Engineer: The binder covers a strand edge, a neighbouring helix and the acidic C-terminal tail of a bacterial single-stranded DNA-binding protein. It is an 88-residue minibinder.

Target: MMGVNKVILIGNLGRDPEMRYTPDRVAVCNFSLATGERRKDPSGNWVDHTEWHRIVTFNKTAEFCNSYLKKGRQVYVEGKIRTNKWQDKEGRDRYTTEIVANTIQFVGTKETANAATDAPVQTQAAAGNEVLESLQSADSLEEPSPVETSFDEDDIPF

Starting design: SRLTFIAPRVLRLDANPFRAVAQLRRIIGADPRFSVVLSMIERDGDDWEISVAWENLRTGRVMRAAGYIPASATGIRPVRLRVYRVEQ

This is the structural model for those sequences.
């Protein structure tokens, strides 16, 4: 019988992500994500409540998250809940609940993004490529092969 | 990661940056060769910057498309995208 297992979050990273590889060489990136809300306590007072979520990503998404996410960065996450059962040293059953993310979107302003990322410069990457190509063009050597450019465009589905 | 500019593209996308990214993700995800790995929506002054990165599942190559949408824009409009290869 099929069900729905969907989680949607917008929040901020509590610390820099941690990256590791499995024995099978799968990249795994973990981070904690804080979401906040105001709640009315039993006494009628409004209090702030922060819920912390364990986010896990795999493969290329993990590599991107490790490269671009930093403490404080705001992100949108879609994924699913997964609970792993394991036993501790004393043989007791333990459960870890994580959100396996399949969609990560950085959200914010340029100012916030620059403060939060190692690679804030989309403009630098574009400008850097043009500058590097011109500076690295020495003598009469030809520029990159059209065949390589043609193969790269095959990876553009629009 | 380094980016190598590959090609410009123009797509008709919603001026709402969240819908525009959803459109891009759908276009890319409809092709079984590819899987979206990341997207970004950032406010940059009077513009929204959007980008989407995807992987060729067979080769492992990663591409990224990025473009700007004026924050004042409405409706479906042509959006200029710069498409890059992401160097590993």
């Amino acid at each position: 019988m099929m069900g729905v297992n969907k989680v949607i979050l917008i929040g901020n990273l509590g610390r820099d992500p941690e990256m590791r590889y499995t024995p099978d060489r799968v990249a795994v990136c973990n981070f904690s994500l804080a979401t906040g809300e105001r709640r009315k306590d039993p006494s009628g007072n409004w209090v702030d409540h922060t819920e912390w979520h364990r986010i896990v990503t795999f493969n290329k998404t993990a590599e991107f998250c490790n490269s671009y996410l930093k403490k404080g960065r705001q992100v949108y996450v879609e994924g699913k809940i997964r609970t792993n059962k394991w036993q501790d040293k004393e043989g007791r059953d333990r459960y870890t609940t994580e959100i396996v993310a399949n969609t990560i979107q950085f959200v914010g302003t340029k100012e916030t993004a620059n403060a939060a990322t190692d690679a804030p410069v989309q403009t630098q990457a574009a400008a850097g490529n043009e500058v590097l190509e011109s500076l690295q063009s020495a003598d009469s050597l030809e520029e990159p092969s059209p065949v390589e450019t043609s193969f790269d465009e095959d990876d553009i589905p629009f | 990661s380094r980016l190598t500019f590959i090609a410009p593209r123009v797509l008709r996308l919603d001026a709402n940056p969240f819908r525009a990214v959803a459109q891009l993700r759908r276009i890319i995800g409809a092709d079984p060769r590819f899987s979206v790995v990341l997207s970004m929506i950032e406010r940059d002054g009077d513009d929204w910057e959007i980008s989407v990165a995807w992987e060729n599942l067979r080769t492992g190559r990663v591409m990224r498309a990025a473009g700007y949408i004026p924050a004042s824009a409405t409706g479906i409009r042509p959006v200029r995208l710069r498409v890059y290869r992401v160097e590993q």

How does it sit?

Analyst: Its second strand pairs with the target's backbone at Ile104 and Phe106, while other residues surround the tail. All structures and outcomes here are computed predictions, with no assay behind them.

Engineer: What does Val21→Ala do in the binder's helix?

Analyst: Predicted binding is essentially unchanged. Both side chains only graze the target's Gln105, so trimming probably removes little. Nearby, binder Arg25 switches its hydrogen bond from Thr103 to Gln105.

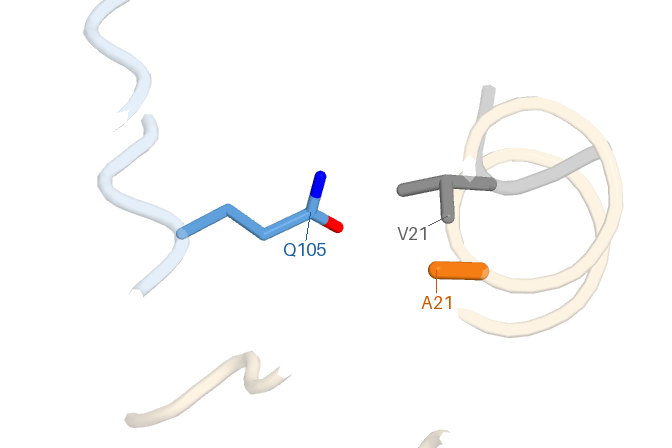
Val21→Ala beside target Gln105, with the old side chain gray, the new one orange and target residues blue. Throughout, dashed lines are the polar contacts of just the one model drawn; the text goes by what most predictions agree on, which may be fewer bonds.

Engineer: And Leu3→Ile, Phe18→Trp and Ser39→Lys together?

Analyst: That variant ranks lower, with no reliable placement on the target. Leu3 and Phe18 make little or no contact beforehand, but Ser39 lies in the paired strand and hydrogen-bonds to the target's Gln105. Lysine may fit poorly there, though no substitution is isolated.

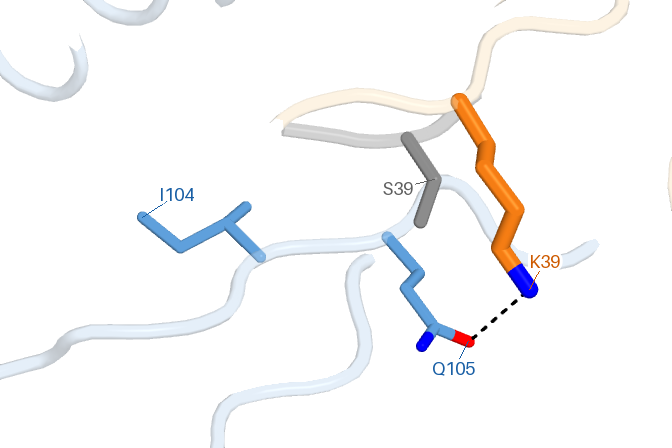
Ser39→Lys with target Ile104 and Gln105.

Engineer: What about Leu3→Gln, Phe18→Tyr and Phe34→His?

Analyst: Computed binding stays about level. Position 3 remains off the interface, and Tyr18 only brushes the target. His34 keeps phenylalanine's packing on the tail's Pro157 and trades contact with Asp155 for a hydrogen bond to the Asp154 backbone, perhaps an even exchange.

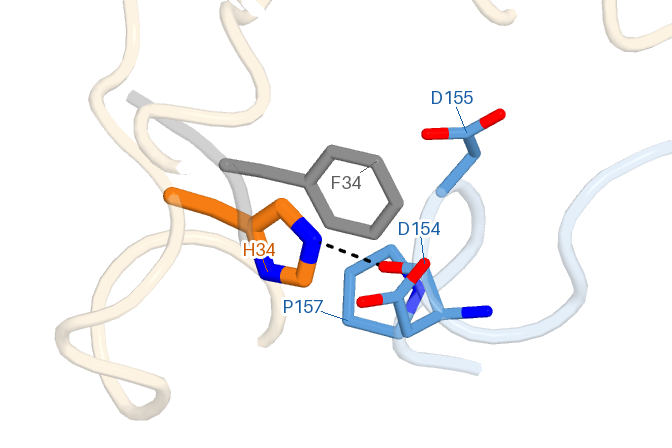
Phe34→His with target Asp154, Asp155 and Pro157.

Engineer: How do Leu24→Trp, Arg33→Thr and Ile41→Val fare?

Analyst: The variant ranks about the same, although the binder shifts. Trp24 rests against the target's Phe158, as leucine does. Thr33 gives up arginine's hydrogen bond to the Asp154 backbone, while Val41 keeps the strand pairing and extends it to Gly108.

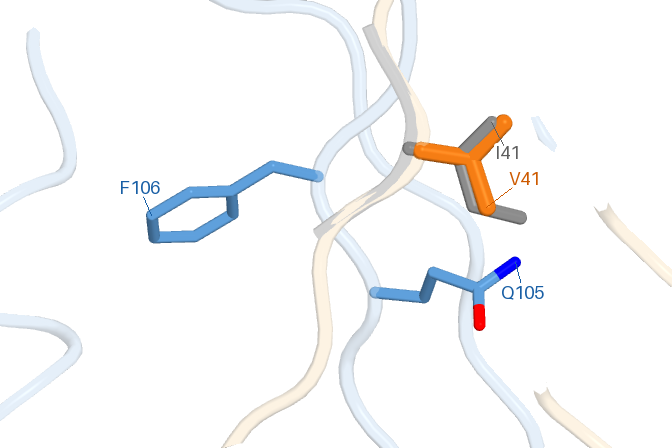
Ile41→Val with target Gln105 and Phe106, the old binder overlaid on the new pose.

Engineer: And Val83→Ile, in the binder's last strand?

Analyst: The predicted effect is neutral. The pose moves, but both branched side chains touch the target's Ile156 and Phe158, so the extra carbon appears to add little.

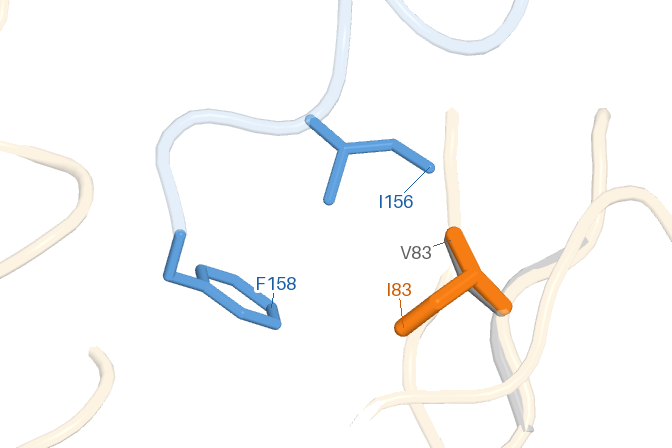
Val83→Ile with target Ile156 and Phe158, the old binder overlaid on the new pose.

Engineer: Take Arg9→Tyr, Val37→Gln and Asn56→Gln.

Analyst: Predicted binding is reduced, and the pose becomes uncertain. In the running best, Arg9 lies against the target's Ile156 and Phe158 and hydrogen-bonds to the latter's backbone. Val37 meets Lys60 and Phe64 on the target helix, and Asn56 hydrogen-bonds to Asp155. Disturbing any of these could be responsible.

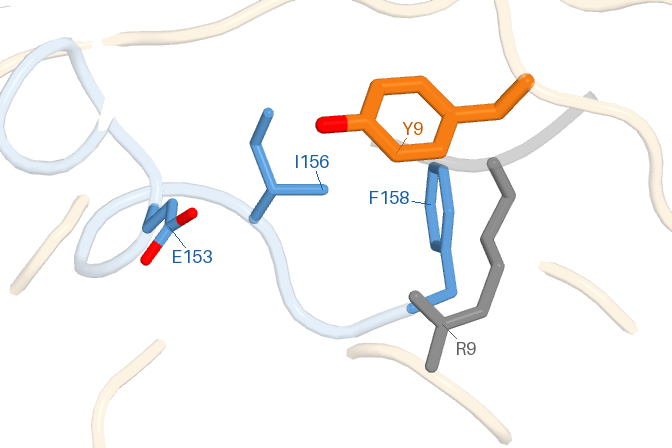
Arg9→Tyr with target Glu153, Ile156 and Phe158.

Engineer: What happens with Gly60→Val alone?

Analyst: Computed binding goes down sharply, leaving no dependable pose. This binder glycine barely reaches the target's Lys60, so lost contacts do not explain it. Glycine permits backbone angles that valine resists, and the binder's fold may need that freedom.

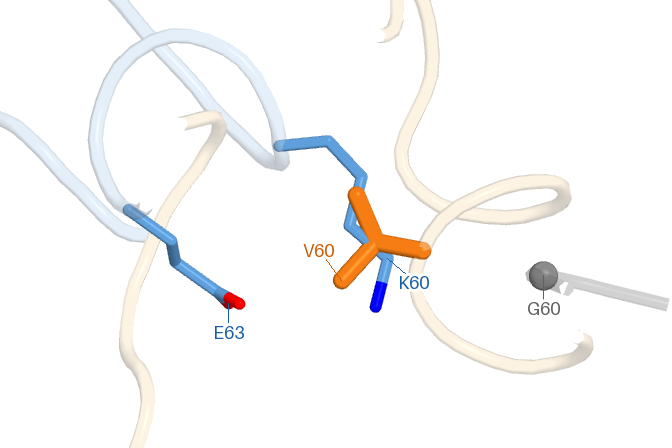
Gly60→Val with target Lys60 and Glu63, the variant overlaid on the earlier pose.

Engineer: And Gln88→Lys, at the binder's C-terminus?

Analyst: The ranking hardly moves. Glutamine skims the target's Lys60 and Glu63, and lysine finds no lasting partner, so the added charge seems to go unused.

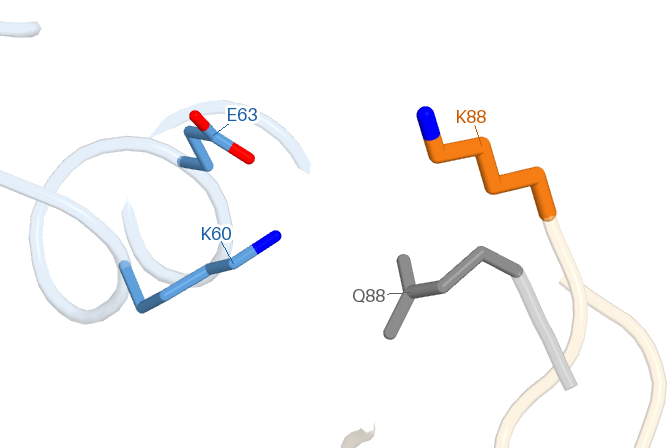
Gln88→Lys with target Lys60 and Glu63.

Engineer: What of Ala7→Val, Arg9→Leu and Phe34→Asn?

Analyst: The variant is far inferior by the score and cannot be placed with confidence. All three original residues touch the target's tail, Ala7 at Glu153. Leucine lacks Arg9's charge and side-chain hydrogen bonding, and asparagine lacks the ring that phenylalanine or histidine offers Pro157. Either loss might matter, as might the bulkier valine.

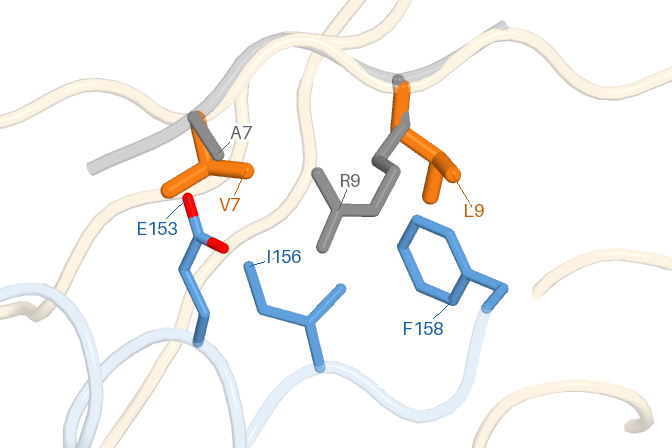
Arg9→Leu and Ala7→Val with target Glu153, Ile156 and Phe158, the variant overlaid on the earlier pose.

Engineer: How about Val21→Ala, Gly29→Arg and Tyr68→Asp?

Analyst: Predicted binding is greatly improved, and this becomes the running best. Where glycine has no steady contact, Arg29 reaches from the binder's helix to hydrogen-bond with the target's Thr103 and the Asn102 backbone. Ala21 is neutral alone, and binder position 68 stays off the interface. Arg29 is therefore the likeliest contributor, though an indirect effect of Asp68 remains possible.

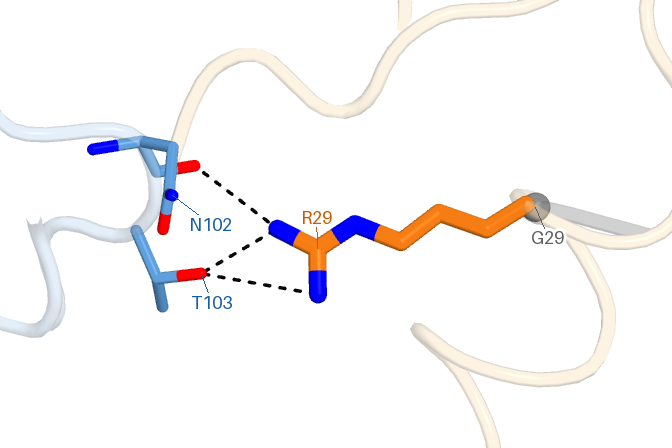
Gly29→Arg with target Asn102 and Thr103.

Engineer: With those three carried forward, what do Phe18→Leu, Ile28→Asn and Glu55→Asp do?

Analyst: The predicted effect is strongly negative, and the pose shifts. Leu18 loses the packing that Phe18 now has on the target's Val107, and polar Asn28 barely meets Pro157, where isoleucine sits snugly. Asp55 gains a salt bridge to Lys60, but that apparently cannot offset the lost nonpolar contact.

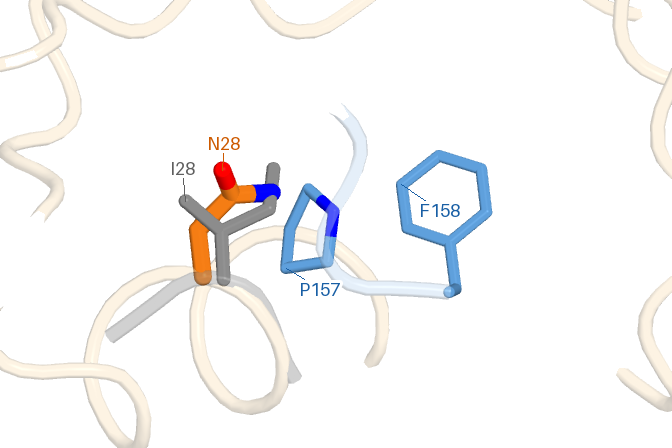
Ile28→Asn with target Pro157 and Phe158, the old binder overlaid on the new pose.

Engineer: And Ile27→Leu, Leu38→Val and Ser39→Met?

Analyst: This variant ranks much lower than the running best. Val38 still touches the target's Phe64, and Met39 preserves the strand pairing. However, the binder shifts, Leu27 largely loses isoleucine's contact with Phe158, and binder Leu24 loses it too. A looser hold on the tail is a plausible cause, but the substitutions cannot be separated.

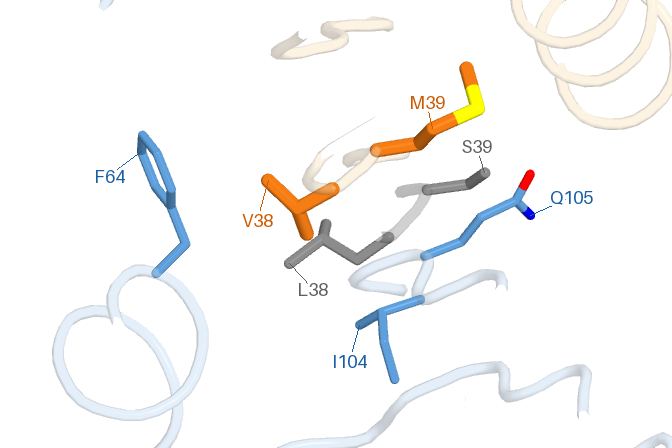
Ser39→Met and Leu38→Val with target Phe64, Ile104 and Gln105.

Engineer: What comes of Arg33→Asn, Leu38→Gly and Asp44→Glu?

Analyst: Predicted binding is roughly unchanged. Asn33 drops the hydrogen bond to the target's Asp154, and Gly38 gives up most of the contact with Phe64. The longer Glu44 forms a salt bridge with Lys110, which may compensate, or those lost contacts may simply be dispensable.

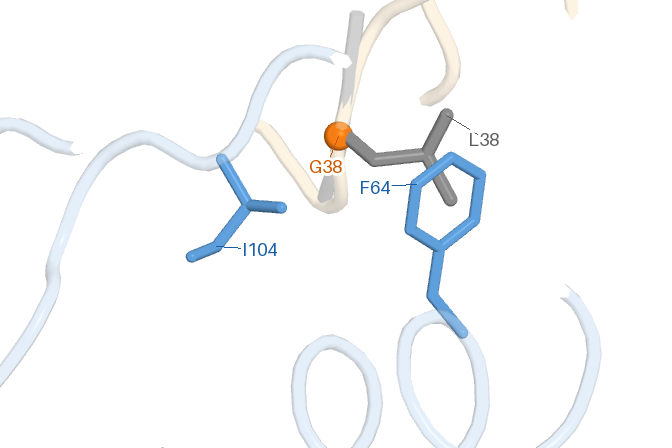
Leu38→Gly with target Phe64 and Ile104.

Engineer: What about Leu11→Gln, Arg29→Met and Glu49→Pro?

Analyst: Computed binding goes down a long way. Gln11 still touches the target's Phe158, but brings a polar group to that ring. Met29 loses the hydrogen bonds to Asn102 and Thr103. Pro49 loses the salt bridge to Lys110, which binder Asp44 takes up, and proline also tends to disrupt strands. The result fits a role for Arg29 without proving one.

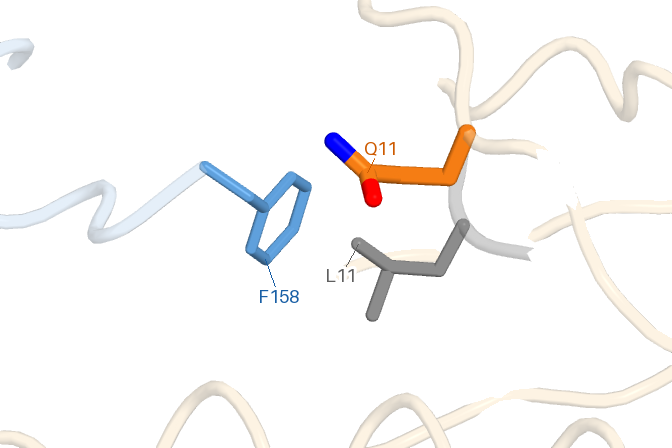
Leu11→Gln with target Phe158.

Engineer: And Ala53→Phe, in the binder's third strand?

Analyst: It ranks higher and is carried forward. Ala53 has no steady target contact in the running best, whereas phenylalanine reaches Phe64 on the target helix. Binder Ser39 also regains its hydrogen bond to Gln105. This lone substitution accounts for the gain, probably through added aromatic packing.

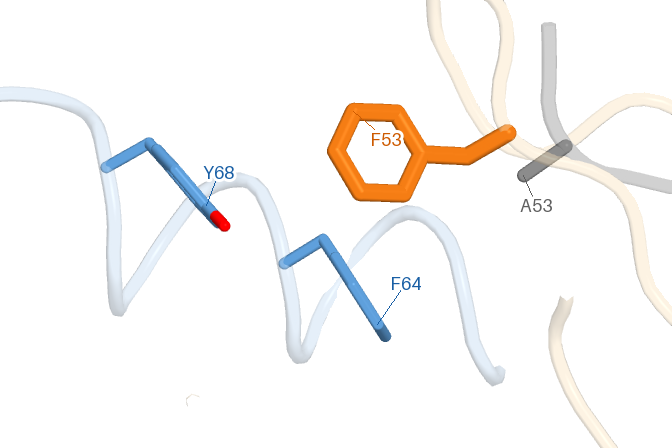
Ala53→Phe with target Phe64 and Tyr68.

Engineer: Which design is best overall?

Analyst: The one carrying Val21→Ala, Gly29→Arg, Ala53→Phe and Tyr68→Asp. It ranks far above the start, with a confidently predicted interface.

Final design: SRLTFIAPRVLRLDANPFRAAAQLRRIIRADPRFSVVLSMIERDGDDWEISVFWENLRTGRVMRAAGDIPASATGIRPVRLRVYRVEQ

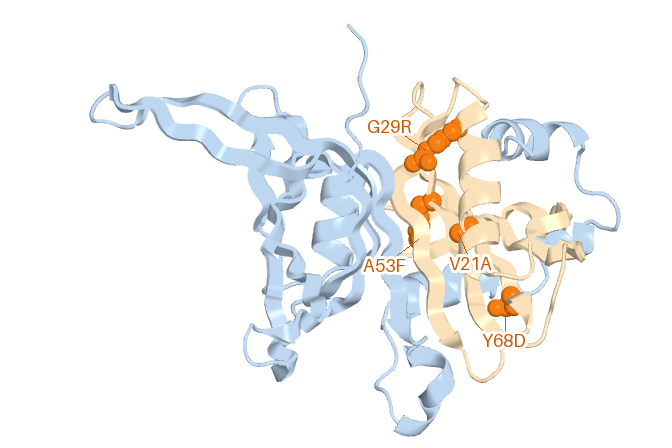
The final complex, with the target pale blue, the binder pale orange and side chains that differ from the start as orange spheres.

Engineer: So what does this target want from a binder?

Analyst: The predictions favor a strand, binder residues 39 to 43, paired with the target's backbone between Ile104 and Lys110, with acidic side chains near Arg73 and Lys110. They favor an arginine at binder position 29 reaching Asn102 and Thr103, and an aromatic ring at 53 against Phe64.

For the target's tail, they favor nonpolar side chains at binder positions 11, 24, 27, 28, 54, 81 and 83 around Ile156, Pro157 and Phe158, with a ring at 34. Arg9, Arg61 and Arg85 complement the tail's acidic residues.

The clearest thing to avoid is valine in place of binder Gly60. Replacing Arg9 or Arg29, lengthening Ser39, or putting polar residues at 11 or 28 also looks unfavorable, although that evidence comes only from combined substitutions.